Changing a minibinder against a YbjN domain-containing protein

The target, from Intestinibaculum porci: MTIYDKLCDYLTKEQIHYKQLTDDTLCFDFTIEGKFTHLTSFLFINEDSYMVQTSLPMPLKEAGFPMVIDFFTRLNVTMEYGYFSLNKSNGLMSHIIKVDCADSFPSDAVINESIMTGIRLFGAYGVASALYYLLSGILTPAQAMDFVAR

The starting binder, 70 residues long: MFDLENLLKFLRDMIKKFFKYLKRKIKKIKKEAGKKDKKDKKKEKKKIKKRLKNFLEVIANPIKIFLEFQ

The predicted pose of the binder on its target:
């Protein structure tokens, strides 16, 4: 049984409707509350590791890059698992977790945490809402940090 | 907040990666053409068709969301 097969089995068991894009890439969508309501997650899978990329599917204008970089820099100092990333080549805003499986096959608990952490941060912890207010000019990066830190 | 140029860059990157995958799969099928029976070849072709359908649905989603935000 491969890491790919284990991840597919986990997603099926949890009733997460995913798409197989390649032999090593899975994709699924998630809906959250707020102005940014759509998330797309990608699982990029290797023989002994995988990466979870959870993204707002709408690439950012370059005018917004400085404020998002500032906010993500502050936010990342507090992150225990994964990190927020802005891809400056295309404006994609993401949360990224890399899972090393070389020493042991990932348990269901490890898989659940890797898949769900970015979704919870964007949704329930308010990072997507904070990004909306930041980009709308309502909050500064420091105020956006206060919004999510409550 | 969002613009078309960065959407097109994002889509270009996704399309490039997916076509690289397809190119590898077609090359592998040609290399193994005499080694597999007809049932195995049919299953592999059906799998590739499903992957293409899935990819087209995935690239359509950010386009739809971008248009809704305009």
């Amino acid at each position: 049984m491969t890491i790919y097969d284990k991840l597919c089995d986990y997603l099926t068991k949890e009733q997460i409707h995913y798409k197989q894009l390649t032999d090593d890439t899975l994709c699924f969508d998630f809906t959250i509350e707020g102005k940014f309501t759509h998330l797309t997650s990608f699982l990029f899978i290797n023989e002994d590791s995988y990466m979870v990329q959870t993204s707002l599917p709408m690439p950012l204008k370059e005018a917004g890059f400085p404020m998002v970089i500032d906010f993500f820099t502050r936010l990342n100092v507090t992150m225990e698992y994964g990190y927020f990333s802005l891809n400056k080549s295309n404006g994609l805003m993401s949360h990224i977790i890399k899972v090393d499986c070389a020493d042991s096959f990932p348990s269901d608990a490890v898989i659940n945490e890797s898949i769900m952490t970015g979704i919870r941060l964007f949704g329930a912890y308010g990072v997507a809402s904070a990004l909306y207010y930041l980009l709308s000019g309502i909050l500064t990066p420091a105020q956006a940090m206060d919004f999510v830190a409550r | 907040m969002f613009d078309l140029e960065n959407l097109l860059k994002f889509l270009r990157d996704m399309i490039k990666k997916f076509f690289k995958y397809l190119k590898r799969k077609i090359k592998k099928i040609k290399k193994e053409a005499g080694k597999k029976d007809k049932k195995d070849k049919k299953k592999e072709k059906k799998k590739i068709k499903k992957r293409l359908k899935n990819f087209l649905e995935v690239i359509a989603n950010p386009i739809k969301i971008f248009l809704e935000f305009q």

The binder's two helices lie across target strands bearing Leu21, Asp29 and Phe42, and loops bearing Asp23, Phe36, Pro57 to Lys61, and Asn90. All structures and binding outcomes here are computed, not measured. Each trial changes the parent, the best design so far. Residues belong to the binder unless marked as the target's.

Problem: Suppose trial 1 changes Tyr21 to Asn. Is that an upgrade for binding?

Solution: No, a predicted downgrade. In the first helix, Asn still touches target Thr22 but loses the hydrogen bond to target Asp23, perhaps for lack of reach.

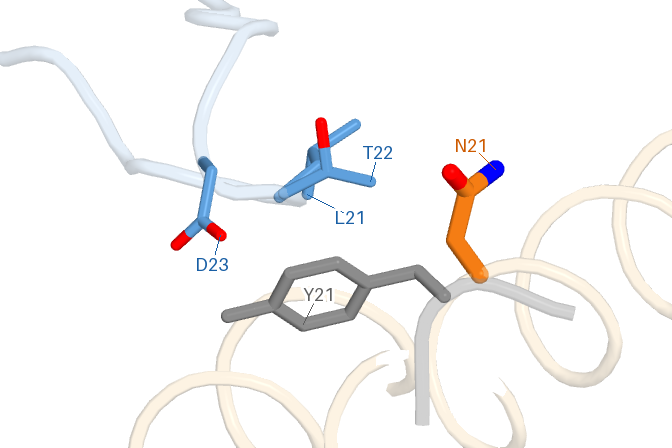
Tyr21 to Asn near target Thr22 and Asp23, with the old side chain gray, the new orange and the target's residues blue. In every panel, a dashed line is a polar contact in that particular model; the text follows the consensus of the predictions, so the two can differ.

Problem: Say trial 2 combines Leu7 to Ile, Tyr21 to Arg, Phe55 to Trp and Pro62 to Phe. Gain, loss or no real change?

Solution: A large predicted loss. All four make new contacts, including Arg21's salt bridge to target Asp24, but Met1 leaves target Phe36 and Tyr132. No single change can be blamed.

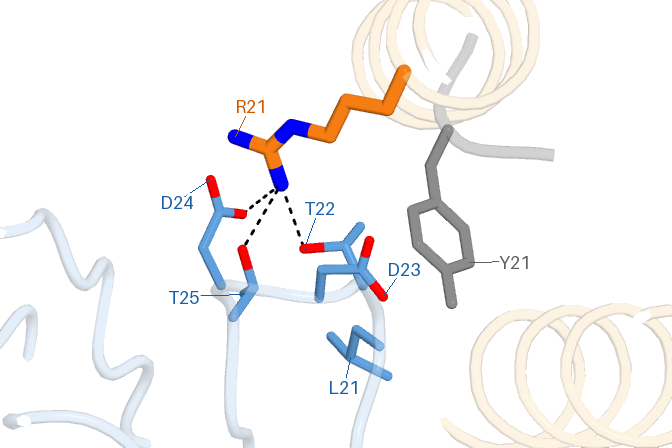
Tyr21 to Arg near target Thr22, Asp23 and Asp24.

Problem: Would trial 3, Lys25 to Gln and Asn61 to Arg, make the binder bind any differently?

Solution: Yes, more strongly in the prediction, and both changes are kept. Gln25 gives up a salt bridge to target Asp23. In the second helix, Asn61 only grazes the target, whereas the long, positive Arg pairs with target Asp29 and hydrogen-bonds to target His38, plausibly outweighing that loss.

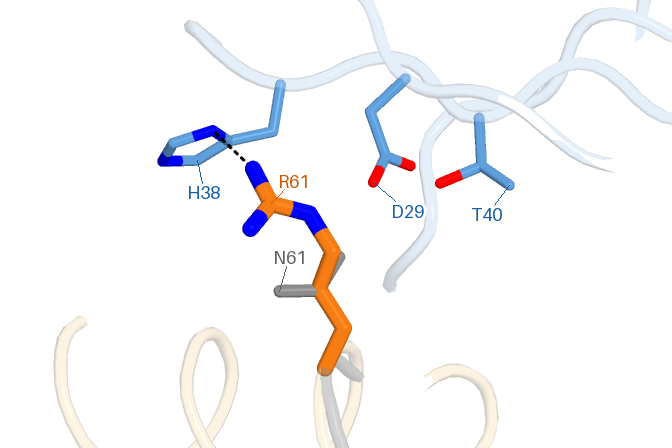
Asn61 to Arg near target Asp29, His38 and Thr40.

Problem: If trial 4 introduces Tyr21 to Arg and Phe66 to Trp, does binding go down?

Solution: Yes, predicted binding drops sharply. Arg21 adds contacts with target Asp24 and Phe44, but Trp66 loses Phe's contact with target Met58, and Val58 leaves target Leu21. The lost nonpolar packing may matter more.

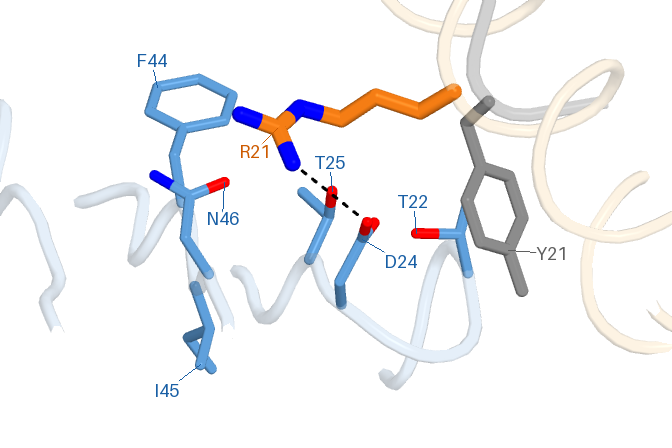
Tyr21 to Arg near target Thr22, Asp24 and Phe44, with the old binder laid onto the new pose.

Problem: Does trial 5, Pro62 to Phe alone, weaken the interaction?

Solution: No, the modelled interaction tightens, and Phe62 joins the parent. Pro only brushes the target, while the ring rests against target Thr40, Phe42 and Pro57, probably covering a largely nonpolar patch. Glu68 also gains a hydrogen bond to target His38.

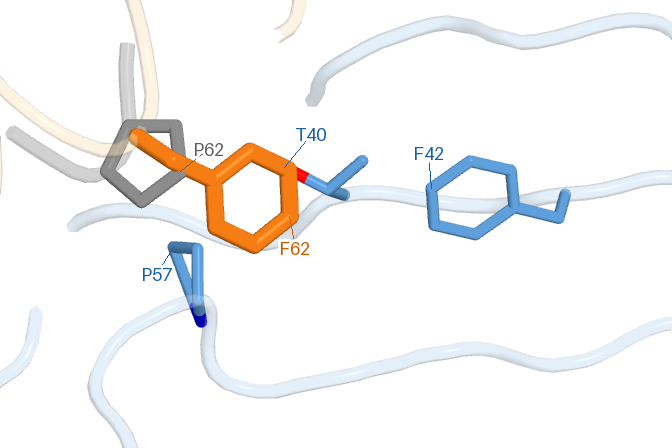
Pro62 to Phe near target Thr40, Phe42 and Pro57.

Problem: With Lys9 to Asn and Phe10 to Glu, would trial 6 hold the target more firmly?

Solution: No, far less firmly by prediction, and no reliable bound arrangement emerges. The parent's Lys9 hardly meets the target, but Phe10 lies against target Asn90 and Leu92, so a charge replacing that ring is the likelier cause.

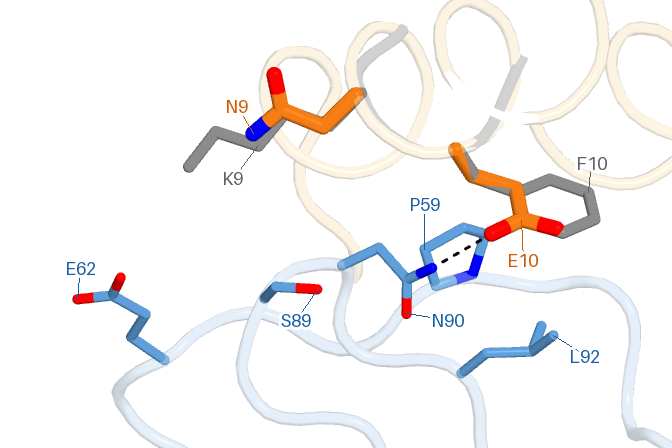
Phe10 to Glu and Lys9 to Asn near target Glu62, Asn90 and Leu92.

Problem: Suppose trial 7 swaps in Phe62 to Ile and Ile65 to Met. Is that an upgrade?

Solution: No, a computed downgrade. Ile62 loses target Thr40 and Phe42, and Met65 loses target Met58. Both stay hydrophobic, which suggests that shape matters too.

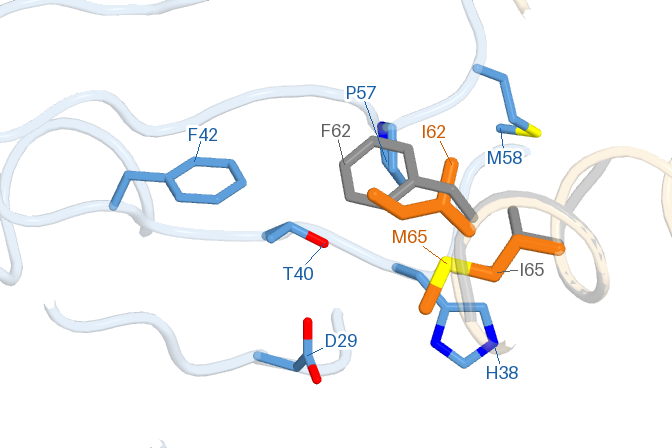
Phe62 to Ile and Ile65 to Met near target Thr40, Phe42, Pro57 and Met58.

Problem: Say trial 8 brings Phe18 to Gly, Arg51 to Trp, Phe55 to Tyr and Arg61 to Glu. Gain, loss or neither?

Solution: A large modelled loss. Trp51 and Tyr55 lean on target Leu21, but Gly18 has no lasting contact, and both arginines' salt bridges vanish. Target Asp29 may repel Glu61, though the four effects cannot be separated.

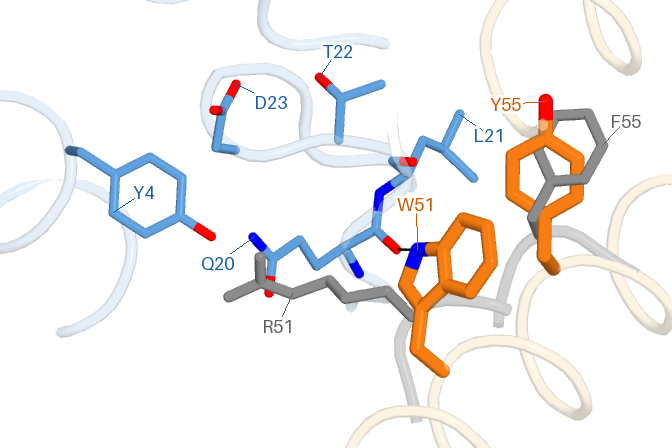
Arg51 to Trp and Phe55 to Tyr near target Gln20, Leu21 and Asp23.

Problem: Would Tyr21 to Asp and Glu68 to Lys alter binding in trial 9?

Solution: Yes, it is predicted to weaken. Lys68 loses the hydrogen bond to target His38. Asp21 still touches target Thr22 but brings negative charge toward an acidic loop. Either could contribute.

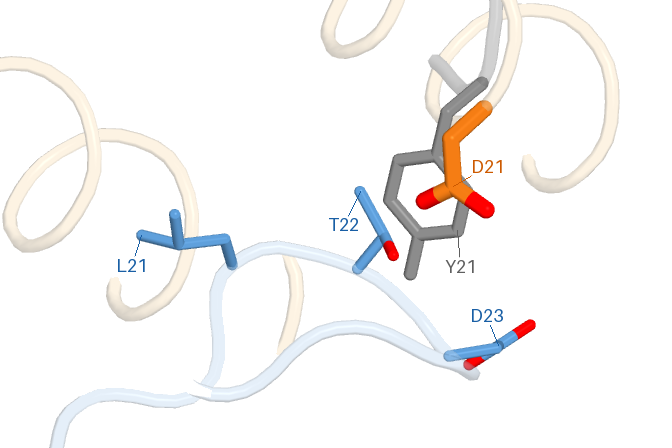
Tyr21 to Asp near target Thr22 and Asp23.

Problem: If trial 10 introduces Asp3 to Glu, does binding go down?

Solution: Yes, it drops in the model. Both acids, in the binder's opening loop, touch target Lys61. Phe10 replaces Leu7 against target Pro59, but the contacts offer no clear explanation.

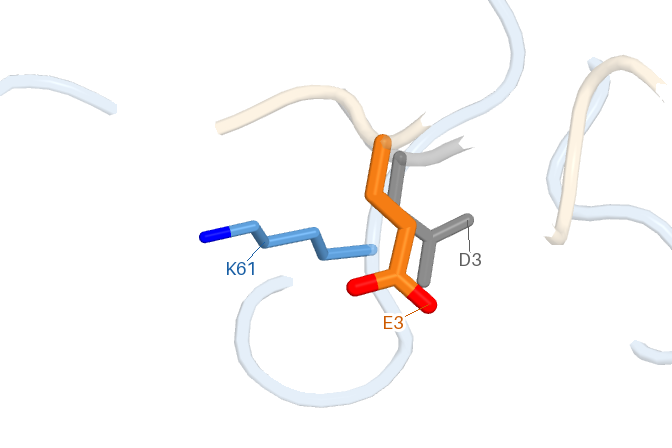
Asp3 to Glu beside target Lys61.

Problem: Does Arg51 to Asp weaken the interaction in trial 11?

Solution: Yes, according to the prediction. From the second helix, Arg lies along target Gln20 to Thr22 and pairs with target Asp23. Asp hardly reaches this stretch, and Lys47's bridge to target Asp23 also goes. Short length and negative charge probably both hurt.

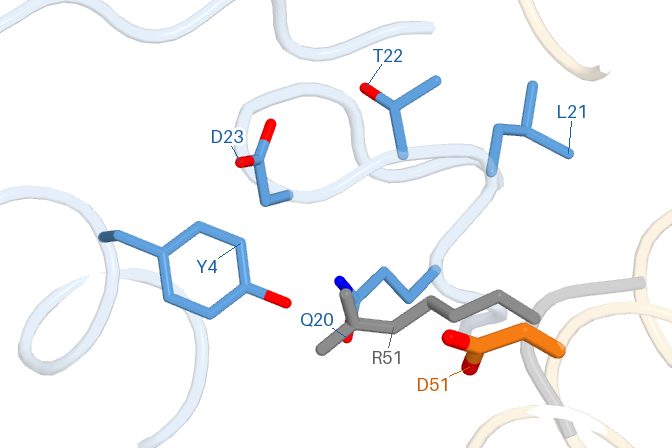
Arg51 to Asp near target Gln20, Thr22 and Asp23.

Problem: With Tyr21 to His and Val58 to Ile, would trial 12 hold on more firmly?

Solution: No, less firmly, as modelled. His21 adds contact with target Asp23, while Ile58 keeps target Cys27 and trades target Leu21 for Lys19. These small shifts leave the cause unclear.

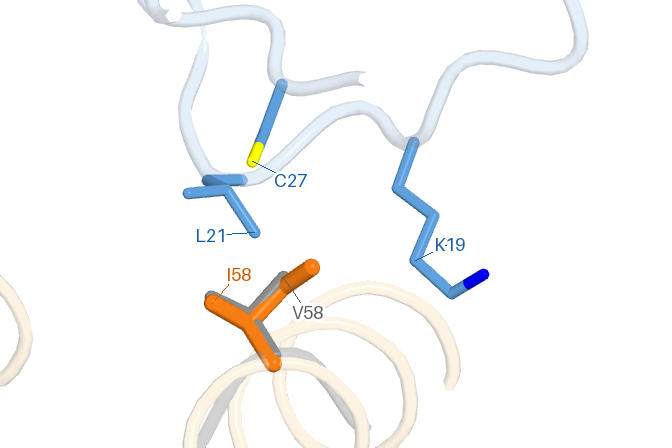
Val58 to Ile near target Lys19, Leu21 and Cys27.

Problem: Suppose trial 13 uses Met1 to Trp and Phe10 to His. Is that an upgrade?

Solution: No, an expected downgrade. Trp1 keeps Met's contacts and adds target Ser136, and both new residues gain hydrogen bonds. A more polar ring at position 10 may suit target Leu92 less well, but neither change is tested alone.

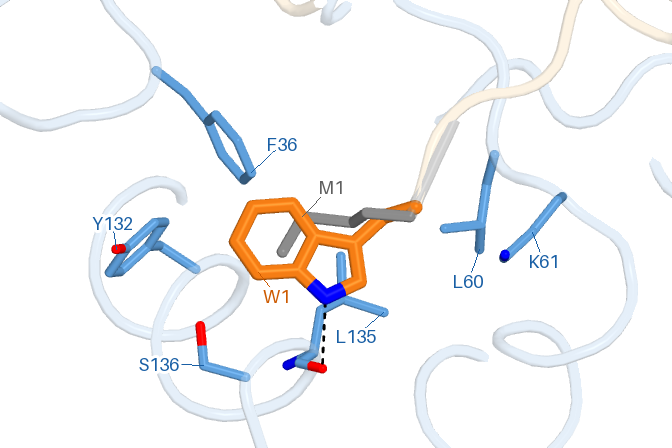
Met1 to Trp near target Phe36, Tyr132, Leu135 and Ser136.

Problem: Say trial 14 changes Asp3 to Trp. Gain, loss or no real change?

Solution: A large computed loss. Trp still touches target Lys61, but Met1 loses target Phe36 and Tyr132. Since Glu also fares poorly, this position may favor a short side chain.

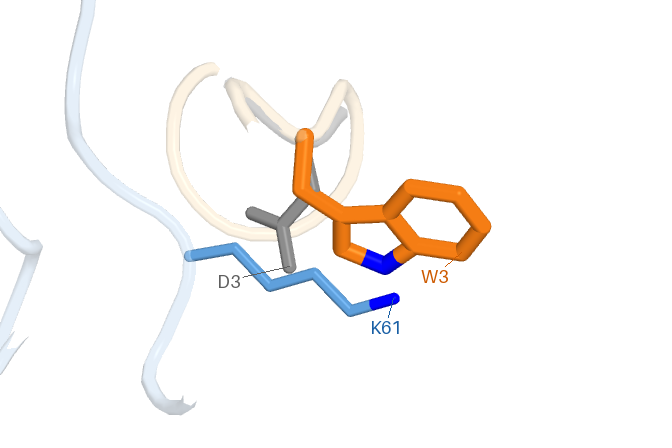
Asp3 to Trp beside target Lys61.

Problem: Would trial 15 bind differently with Phe18 to Val, Tyr21 to Ala, Arg61 to Leu and Phe62 to Tyr?

Solution: Yes, more weakly by prediction. Contacts at positions 18 and 21 look much the same. Leu61 touches target Asp29 but cannot form Arg's salt bridge or hydrogen bond, and Tyr62 loses target Phe42. Both are plausible costs.

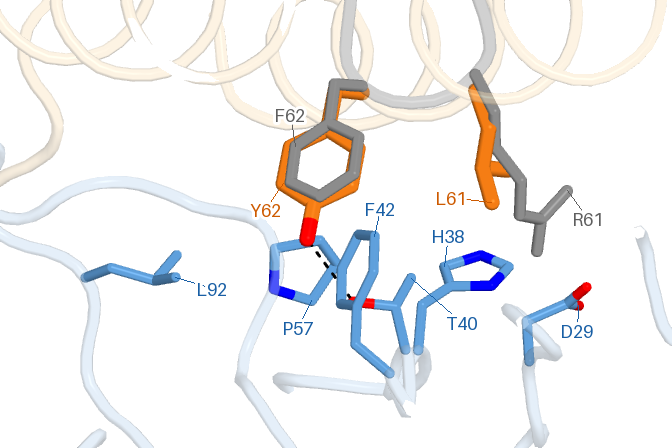
Arg61 to Leu and Phe62 to Tyr near target Asp29, His38 and Phe42.

Problem: If trial 16 introduces Phe18 to Leu, Lys47 to Arg, Arg51 to Trp and Arg61 to Tyr, does binding go down?

Solution: Yes, modelled binding falls steeply. Leu18 and Arg47 make no lasting contact. Trp51 and Tyr61 touch the target and form hydrogen bonds, but the salt bridges from positions 47, 51 and 61 disappear. A new one from Arg24 to target Asp23 apparently cannot compensate.

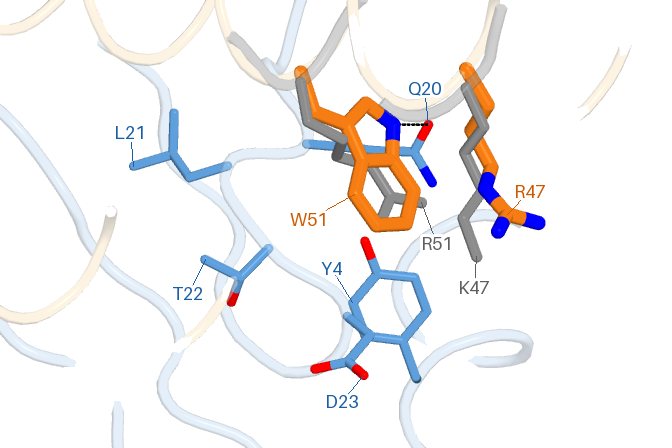
Arg51 to Trp and Lys47 to Arg near target Gln20, Thr22 and Asp23.

Problem: Does Lys9 to Arg weaken the interaction in trial 17?

Solution: No, the predicted interaction is essentially unaffected, and the parent stays. Arg forms a salt bridge with target Glu62, which Lys only skims. Water may compete for this pair, leaving little net gain.

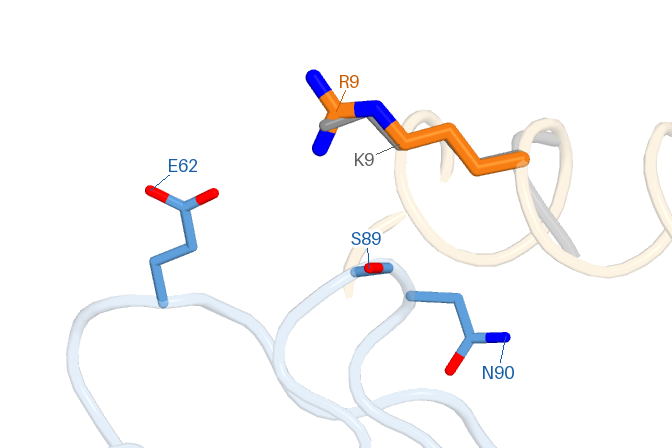
Lys9 to Arg near target Glu62, Ser89 and Asn90.

Problem: With Phe10 to Gln, would trial 18 grip more firmly?

Solution: No, the computed grip loosens. Gln hydrogen-bonds to target Asn90 but leaves target Leu92, and Met14 leaves target Phe42. Together with the Glu and His variants, this suggests a need for a nonpolar side chain here.

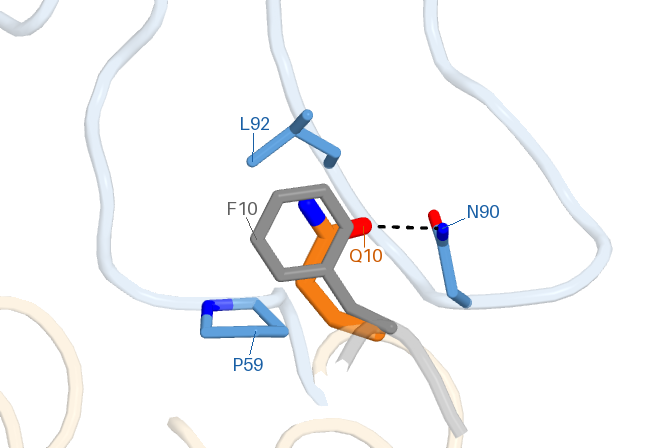
Phe10 to Gln near target Pro59, Asn90 and Leu92.

Problem: Suppose trial 19 combines Asp13 to Gln, Arg51 to Gln, Phe55 to Leu and Phe69 to Tyr. Is that an upgrade?

Solution: Yes, a predicted upgrade, and all four are kept. Unlike Asp, Gln13 hydrogen-bonds to target Ser89 and Asn90. Gln51 retains Arg's packing and replaces its salt bridge with hydrogen bonds to target Gln20 and Asp23. Leu55, like Phe, scarcely touches target Leu21. Tyr69 keeps its ring against target Phe36 and Met58 and adds hydrogen bonds to the backbone of target Lys35 and Thr37. Adding polar bonds while preserving packing may explain the gain, though no change earns the credit alone.

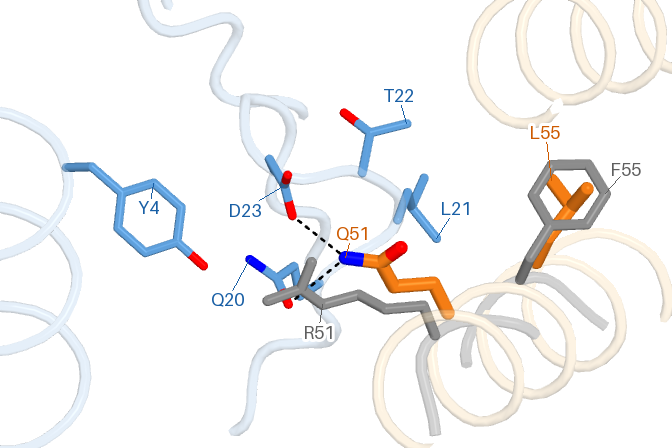
Arg51 to Gln and Phe55 to Leu near target Gln20, Leu21 and Asp23.

The best design comes from trial 19 and carries the changes of trials 3 and 5. It is predicted to bind far better than the start, with a confidently modelled interface.

Its sequence: MFDLENLLKFLRQMIKKFFKYLKRQIKKIKKEAGKKDKKDKKKEKKKIKKQLKNLLEVIARFIKIFLEYQ

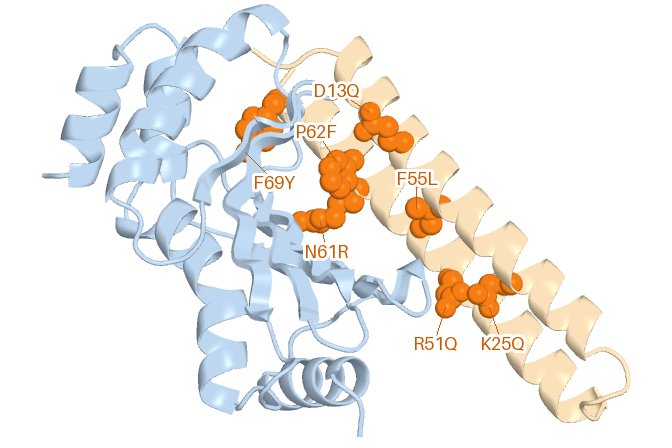
The final complex, with the target pale blue, the binder pale orange and side chains that differ from the start as orange spheres.

The predictions favor nonpolar packing at several places: Phe10 against target Leu92, Phe62 against target Thr40, Phe42 and Pro57, Ile65 against target Pro57 and Met58, and Met1, Phe2 and an aromatic residue at 69 around target Phe36. Around these, they favor Arg61 reaching target Asp29, Glu68 at target His38, and a long hydrogen-bonding side chain, Gln or Arg, at 51. Tyr21 and Lys47 face target Asp23, while Gln13 and Tyr69's hydroxyl appear useful, though tested only in combination.

The predictions disfavor polar replacements at 10, larger residues at 3, and acids at 21, 51 or 61 near the target's own acids, with the evidence for 21 and 61 coming from combined changes. An extra salt bridge or hydrogen bond does not by itself promise better predicted binding, especially when it displaces existing packing.